Nanobody variants against a MoaD/ThiS family protein

Target, a MoaD/ThiS family protein from Methanomicrobiaceae: MPGLRPSACDDGGDQSMKIHIRAFARFREDFGERTDLTVPDACTLPDALRELTALKGHPETLFDDDGAVKDFVLVMVGGERLAPEDRHARLLAEGDEIVIYPPVSGG

Starting nanobody, numbered sequentially along the chain: QVQLQESGGGLVQAGGSLRLSCAASGTIASFNPMGWYRQAPGKERELVAGISSRGRTKYADSVKSRFTISRDNAKNTVYLQMNSLKPEDTAVYYCAAYQRGPTPSSYWGQGTQVTVSS

Folding the sequences together gives this model.
């Protein structure tokens, strides 16, 4: 059955993988607490986040006007916190868990 | 403990070619994916090419059609064939590997300098 596949990662290949996105704090309201995505192999972190916003809306929450992930969006992949300079290029593996959250004010 | 070793960098004239190699060693050798990144002075590190264990590739637009990534899964080695080199390709090139397992991890090589003279 033909379907609509609007994905920045998707080239229609038979080589795809599942990844898991968890959103915390106010990001949970925009994206849901847990979202599972099927993305092509060799997908990057920004591509996966673009797919999330294509599915759930709210691209302005994660991306600036230049299309880059906003510096204040904190990201962990597989329990490893990513520095801002590494987020734009991080390759993802099958089963990766991506955690996104806003900065937390010391309280 | 995983260690990555790049080789094959150097000085080359514009229009020339180089082939980079990155061998992974250690007790955990099954990676998905592996890739090449580069960083020029004063710029952010960027993905040049990535390859999954199943052979799917991804390229930066700036290198598409000129560079080819490949891997030998039995040796956990990734290669980058760089053709039609331009001065803009001058950078330190880093190998990266992403390990599945009980503690998912990213591993990086020390880098190899590629300098393309005009």
């Amino acid at each position: 059955m033909p379907g609509l596949r609007p994905s920045a990662c998707d080239d229609g290949g038979d080589q795809s993988m599942k990844i898991h996105i968890r959103a915390f704090a106010r990001f949970r309201e925009d994206f849901g607490e847990r979202t599972d995505l099927t993305v092509p192999d060799a997908c990057t972190l920004p591509d996966a986040l673009r797919e999330l916003t294509a599915l759930k809306g709210h691209p302005e929450t994660l991306f600036d006007d230049d299309g880059a992930v906003k510096d204040f969006v904190l990201v962990m992949v597989g329990g490893e916190r990513l520095a801002p300079e590494d987020r734009h290029a991080r390759l993802l593996a099958e089963g990766d868990e991506i955690v996104i959250y806003p900065p937390v004010s010391g309280g | 403990q995983v260690q990555l070793q790049e080789s094959g960098g150097g000085l080359v004239q514009a229009g020339g070619s180089l082939r980079l190699s990155c061998a992974a060693s250690g007790t955990i050798a099954s990676f998905n994916p592996m890739g090449w990144y580069r960083q020029a002075p004063g710029k952010e590190r960027e993905l040049v090419a990535g390859i999954s264990s199943r052979g799917r590739t991804k390229y930066a637009d700036s290198v598409k059609s000129r560079f080819t990534i490949s891997r030998d899964n039995a040796k956990n080695t990734v290669y980058l064939q760089m053709n039609s080199l331009k001065p803009e390709d001058t950078a330190v090139y880093y190998c990266a590997a992403y390990q599945r397992g009980p503690t998912p991890s990213s591993y990086w090589g020390q880098g190899t300098q590629v300098t393309v003279s005009s």

All structures here were modeled, and every binding effect is a prediction drawn from them rather than a measurement.

Variant 1. The predicted effect of Ser52Asp and Arg100Met on binding was strongly negative. No reliable complex emerged. In the starting design, Ser52 in CDR2 hydrogen-bonded to target Asp41, and Arg100 in CDR3 lay against target Glu94. Adding an acid beside one carboxylate and removing a positive charge beside another could both have hurt. The starting design remained the template.

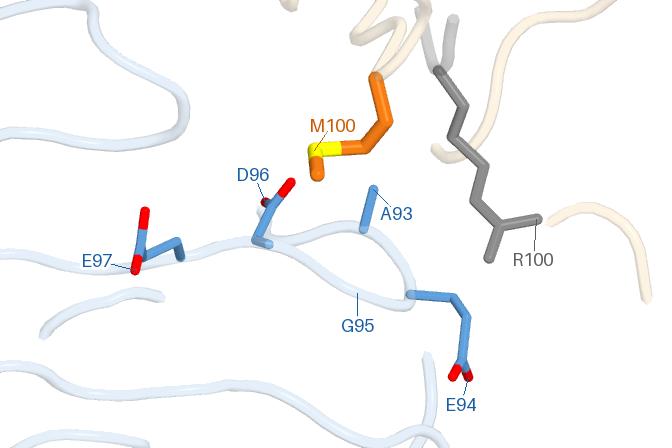
Arg100Met near target Glu94 and Asp96, overlaid on the template's pose, with the old side chain gray, the new one orange and target residues blue. Each close-up shows one of several predicted models, with close polar atoms joined by dashes; the discussion ignores those that don't recur across predictions.

Variant 2. The Asn32Tyr, Pro33Phe, Pro104Leu form was predicted to grip the target far less tightly, and its placement was uncertain. In CDR1, Asn32 had grazed target Ala93 and Pro33 had rested on target Leu91 and Ala93, while Pro104 in CDR3 met target Gly78. The larger side chains may not have fitted.

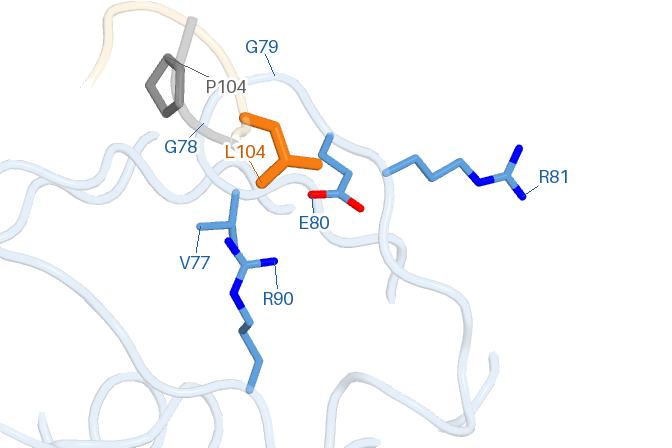
Pro104Leu near target Val77, Gly78 and Gly79, overlaid on the template's pose.

Variant 3. Ser53Asn, Pro102Asp and Pro104Lys improved predicted binding. None of the new residues made a lasting contact, and position 104 left target Gly78. However, binder Ser105 gained hydrogen bonds to target Glu80 and Arg90, perhaps because CDR3 could settle differently without those prolines. This variant became the template.

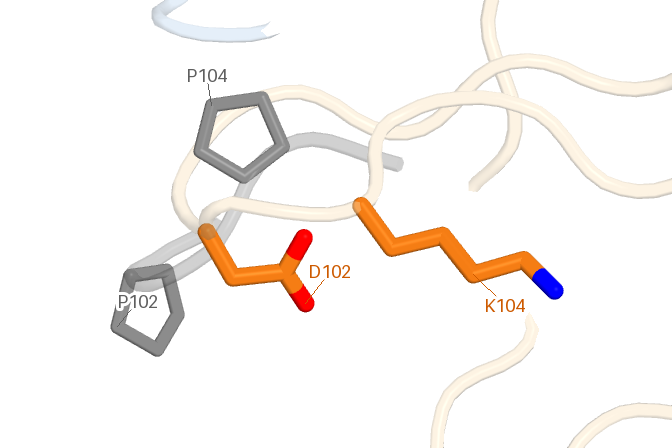
Pro104Lys and Pro102Asp, with the old binder overlaid on the new pose and no target residue near enough to draw.

Variant 4. The modeled effect of Asn32Thr, Arg54Leu, Lys58Asn and Ser105Gly was strongly negative, leaving no dependable binding arrangement. In CDR2, Arg54 and Lys58 had formed salt bridges with target Asp41 and Asp47, respectively. Neutral replacements could not do this, and glycine lacked the hydroxyl of Ser105. The template stayed.

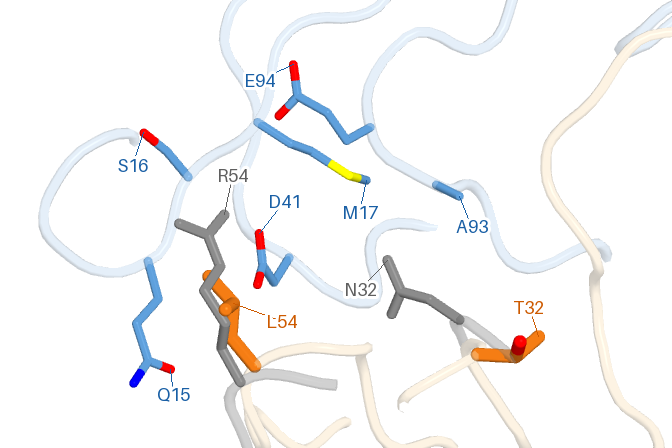
Arg54Leu and Asn32Thr near target Gln15, Asp41 and Ala93, overlaid on the template's pose.

Variant 5. The Met34Phe, Ser52Gln, Gly55Asp form was expected to hold the target much less tightly. Gln52 kept the hydrogen bond to target Asp41, and Phe34, like the methionine, only skimmed target Leu91. Yet binder Arg54 lost its salt bridge to target Asp41, its hydrogen bond to the target Ser16 backbone and its packing on target Gln15. The longer glutamine or the neighboring acid may have displaced it.

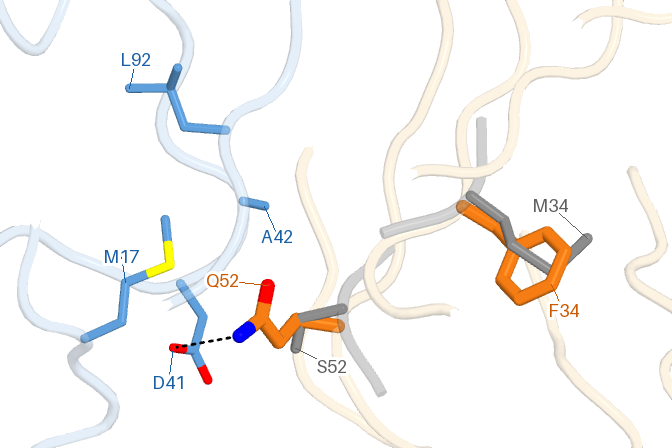
Ser52Gln and Met34Phe with target Met17, Asp41, Ala42 and Leu92.

Variant 6. Gly50Ala and Lys58Arg weakened predicted binding. In CDR2, Ala50 made fuller contact with target Leu91, while Arg58 kept the bridge to target Asp47 and traded packing on target Thr44 for packing and a backbone hydrogen bond at target Ala42. Binder Pro33 lost touch with target Leu92. These contacts did not clearly explain the decline, and variant 3 remained the template.

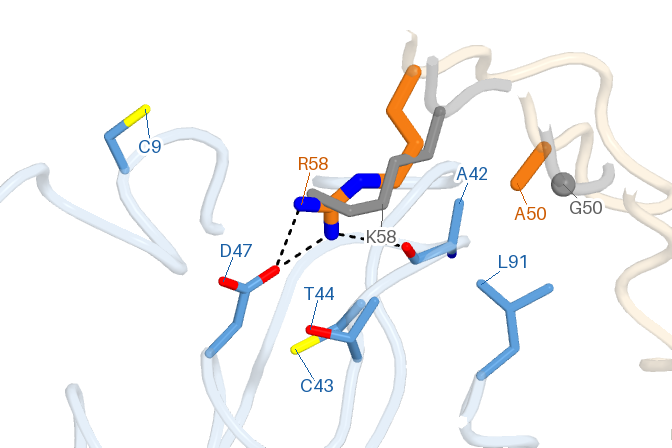
Lys58Arg and Gly50Ala with target Ala42, Thr44, Asp47 and Leu91.

Variant 7. The computed effect of Gly55Ala, Tyr98Trp and Ser106Leu was negative. Trp98 in CDR3 covered target Arg90 and Leu91 as tyrosine had, adding a hydrogen bond to the latter's backbone. Leu106 no longer reached target Glu80, and binder Ser105 lost its bonds to target Glu80 and Arg90. That polar loss may have outweighed the gain.

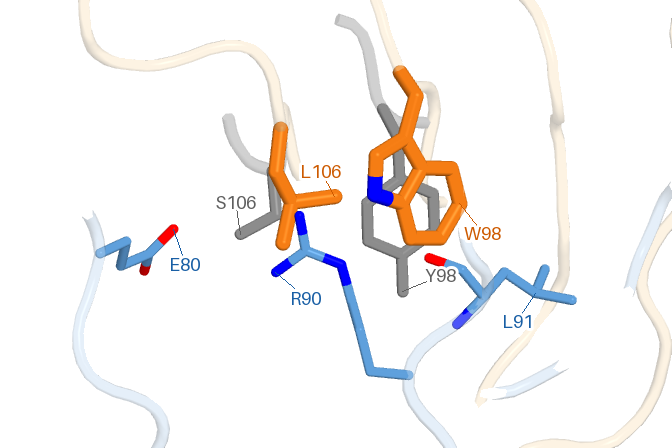
Tyr98Trp and Ser106Leu with target Glu80, Arg90 and Leu91.

Variant 8. The Arg54Pro, Arg56Leu, Tyr98His, Ser105Tyr form was predicted to bind far less tightly and could not be placed with confidence. Arg56 in CDR2 had lain across target Gln15, Pro40 and Asp41. Removing it along with Arg54 probably left this acidic patch without a complementary charge, although the CDR3 changes also altered contact residues.

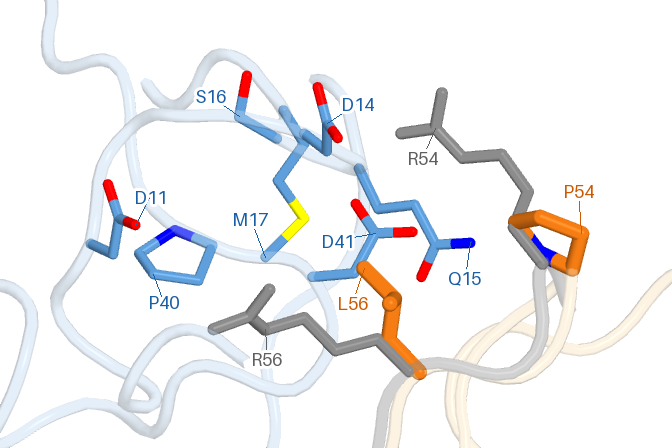
Arg56Leu and Arg54Pro near target Asp14, Gln15 and Asp41, overlaid on the template's pose.

Variant 9. Ser52Tyr, Tyr98Val, Ser105Leu and Ser106Thr sharply weakened modeled binding. The complex was poorly defined. Tyrosine may have been too large for the serine's place against target Asp41, valine offered less surface to target Arg90 and Leu91, and leucine could not supply Ser105's side-chain hydrogen bonds.

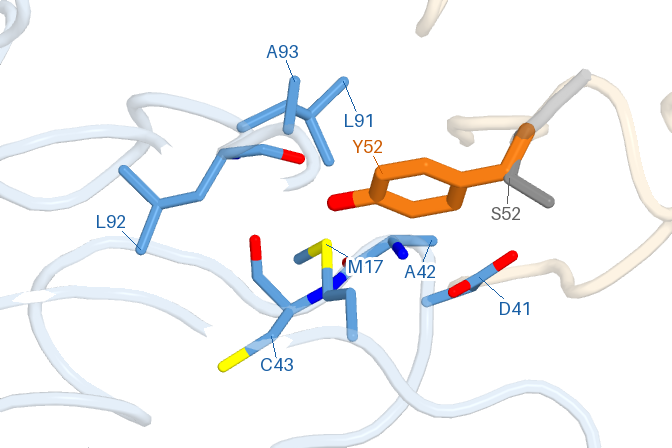
Ser52Tyr near target Met17, Asp41 and Ala42, overlaid on the template's pose.

Variant 10. The predicted effect of Pro33Tyr, Thr57Phe and Thr103Arg was strongly negative, with no trustworthy placement. Neither threonine had touched the target consistently, whereas Pro33 had sat against target Leu91, Leu92 and Ala93. As in variant 2, crowding by an aromatic ring at position 33 was a plausible cause.

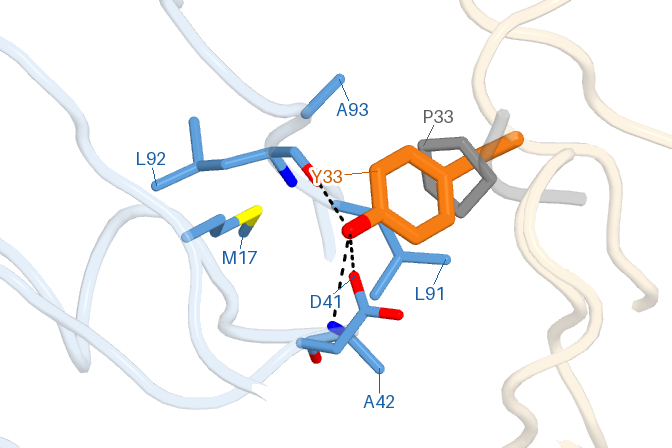
Pro33Tyr with target Leu91, Leu92 and Ala93.

Variant 11. The Asn32Phe, Pro33Tyr, Tyr98Ile form was expected to grip far less tightly. Its orientation on the target was unresolved. It put bulky rings in CDR1 beside target Leu91 to Glu94 and removed the ring that had covered target Arg90 and Leu91, so both crowding and lost packing were possible.

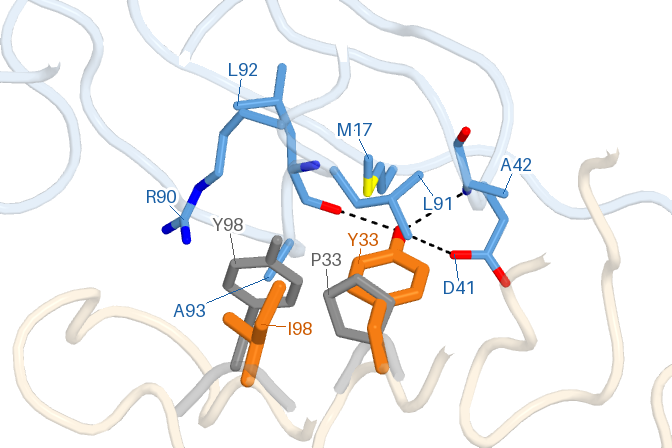
Pro33Tyr and Tyr98Ile with target Arg90, Leu91 and Ala93.

Variant 12. Gly35Trp, Ser52Gly and Arg56Ile greatly weakened predicted binding, and no convincing complex formed. Gly35 in CDR1 had been just within reach of target Leu91, probably leaving little room for tryptophan. The other changes removed a hydroxyl and a positive charge from beside target Asp41.

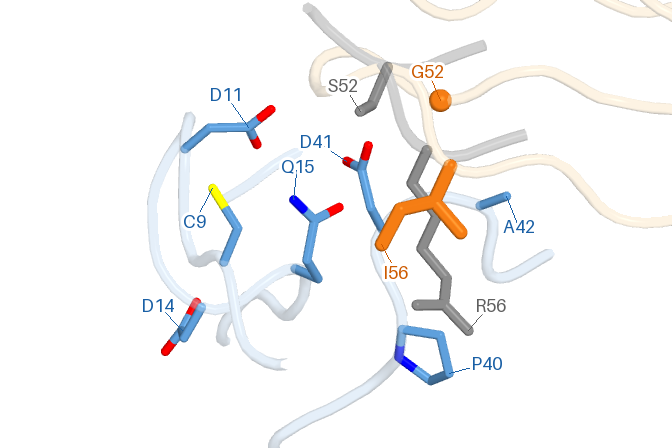
Arg56Ile and Ser52Gly with target Gln15, Pro40 and Asp41.

Variant 13. The modeled effect of Arg54Thr, Gly55Tyr, Arg56Tyr and Tyr98Lys was strongly negative. The binder found no clear position. Polar but uncharged residues apparently could not replace the arginines at target Asp41, though Tyr55 also added bulk near target Gln15 and Lys98 brought a like charge toward target Arg90.

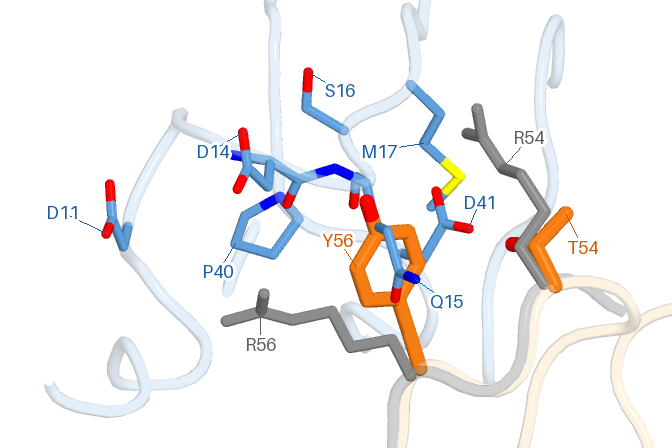
Arg56Tyr and Arg54Thr near target Gln15, Ser16 and Asp41, overlaid on the template's pose.

Variant 14. The Lys58Arg, Ser105Asn form was predicted to grip the target more tightly. Arg58 kept the contacts with target Asp47 and Thr44 while adding packing and a backbone hydrogen bond at target Ala42. Asn105 gave up serine's bond to target Arg90 but hydrogen-bonded to the backbone of target Val77 and Gly78, and its own backbone bonded to target Glu80. Binder Ser106 also gained a bond to target Glu80, and binder Arg56 reached target Asp11. Since Lys58Arg had also appeared in variant 6, its partner change evidently mattered. This variant became the template.

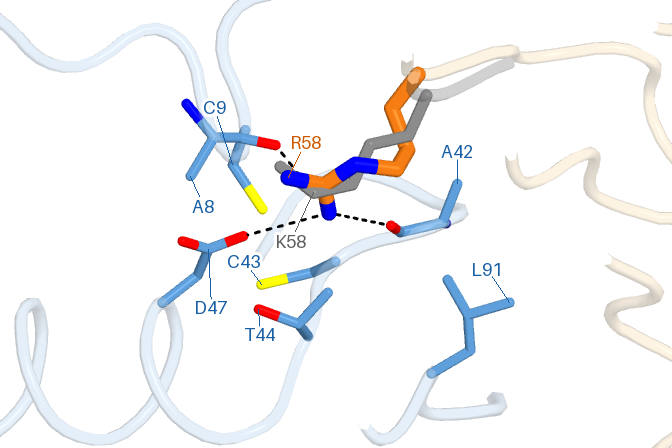
Lys58Arg with target Ala42, Thr44 and Asp47.

Variant 15. Asn32Met, Arg54Met, Arg58Asn and Asn105Arg weakened computed binding severely, leaving the pose in doubt. As in variant 4, the salt bridges to target Asp41 and Asp47 were both given up. Arginine was probably also too long to reproduce Asn105's close bonds to target Val77 and Gly78.

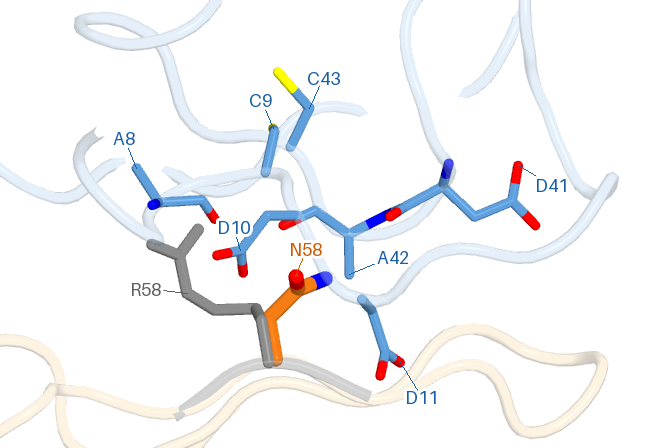
Arg58Asn near target Asp41, Ala42 and Cys43, overlaid on the template's pose.

Variant 16. The predicted effect of Arg54Asp, Thr57Leu, Tyr98Glu and Ser106Lys was strongly negative. No reliable arrangement was found. Asp54 likely turned attraction to target Asp41 into repulsion, Glu98 put a charge where a ring had covered target Leu91, and Lys106 replaced a serine bonded to target Glu80.

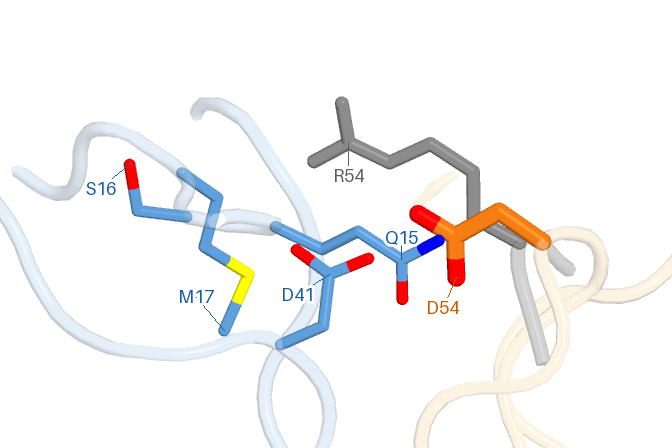
Arg54Asp near target Gln15, Ser16 and Asp41, overlaid on the template's pose.

Variant 17. The Asn32Asp, Pro33Val, Tyr98Trp, Asp102Lys form was expected to hold the target more tightly. Asp32 went from a glancing contact to resting on target Ala93 and hydrogen-bonding to the target Glu94 backbone. Val33 kept target Leu91 and Ala93 but not Leu92, and Trp98 preserved the packing on target Arg90 and Leu91. Lys102 only brushed the surface, including target Glu97.

Nearby, binder Arg100 exchanged its contact with target Gly95 and its bond to the target Glu94 backbone for packing on that glutamate, and binder Gly101 paired with it backbone to backbone. Framework Tyr37 gained a bond to the target Leu91 backbone, while binder Asn105 lost its bond to target Val77. A closer fit along target Leu91 to Glu94 may explain the gain, which no single change could claim. This variant became the template.

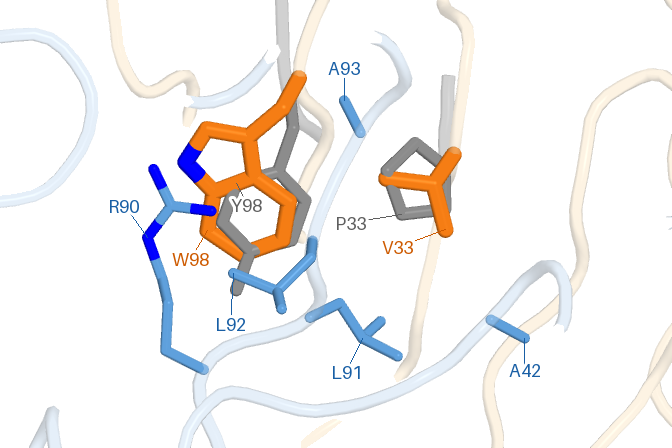
Pro33Val and Tyr98Trp with target Arg90, Leu91 and Ala93.

Variant 18. Gly35Ala, Gly101Glu and Thr103Asp greatly weakened predicted binding, and the placement became uncertain. Gly101 had bonded to target Glu94, and Thr103 had grazed target Gly78. New acids near target Glu94 and Asp96 were plausibly repelled, and even alanine at position 35 may have crowded target Leu91.

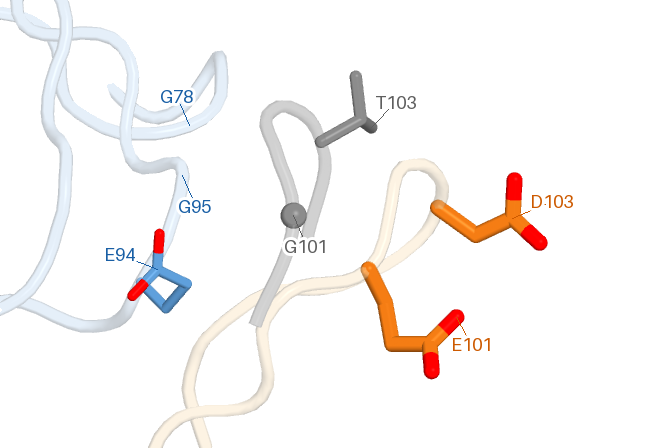
Gly101Glu and Thr103Asp near target Gly78, Glu94 and Gly95, overlaid on the template's pose.

Variant 19. The modeled effect of Trp98Val, Arg100Trp and Lys104Arg was strongly negative. The binder shifted on the target. Val98 made only faint contact with target Leu91 and Ala93, and Trp100 met target Asp96 instead of Glu94. Arg104 kept the salt bridge that the template's lysine made with target Asp96 and gained other contacts, but approached the like charge of target Arg90. Binder Asp32 and Val33 lost target Ala93, and Asp32 also lost its bond to target Glu94. The new contacts apparently did not make up for these losses.

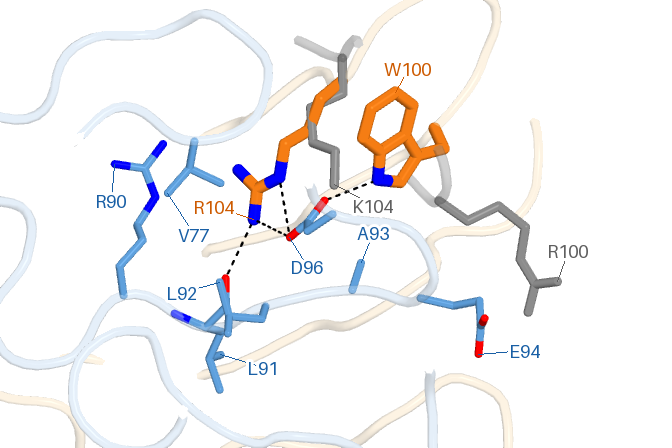
Lys104Arg and Arg100Trp with target Arg90, Leu91, Glu94 and Asp96.

Variant 17 was the best overall, with a confidently modeled interface and much stronger predicted binding than the starting design. It carried Asn32Asp, Pro33Val, Ser53Asn, Lys58Arg, Tyr98Trp, Pro102Lys, Pro104Lys and Ser105Asn.

Final sequence: QVQLQESGGGLVQAGGSLRLSCAASGTIASFDVMGWYRQAPGKERELVAGISNRGRTRYADSVKSRFTISRDNAKNTVYLQMNSLKPEDTAVYYCAAWQRGKTKNSYWGQGTQVTVSS

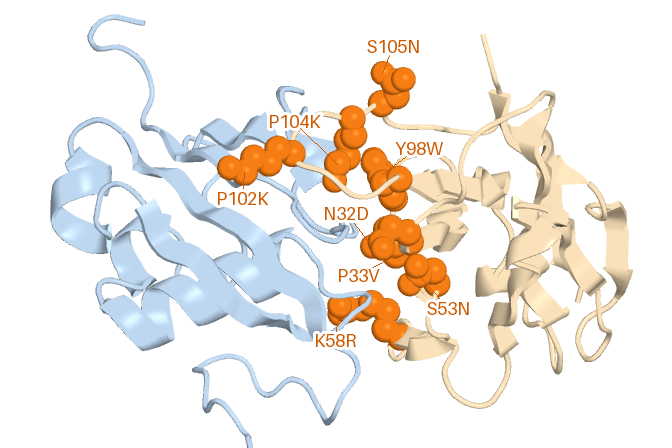
The final complex, with the target pale blue, the binder pale orange and side chains that differ from the start as orange spheres.

Because changes always came in groups, preferences at single positions remained inferences. The predictions favored a positively charged CDR2, with Arg54 and Arg56 around target Gln15 and Asp41, the small hydroxyl-bearing Ser52 bonded to that aspartate, and a basic residue at 58 reaching target Asp47. Along target Ala89 to Glu94, they favored a compact nonpolar residue at 33, tyrosine or tryptophan at 98, and Asp32 and Gly101 bonded to the target backbone. Framework Tyr37 and Leu47 also covered this stretch, and framework Arg45 bridged to target Asp86, though none of these was varied. In CDR3, the favored design set Arg100 against target Glu94, Lys104 against target Asp96, and small polar residues at 105 and 106 near target Glu80.

The predictions argued against removing the CDR2 charges, placing acids beside target Asp41 or adding them at binder positions 101 and 103, putting aromatic rings at 32 or 33, shrinking the ring at 98, and replacing Gly35, Ser52 or Gly55.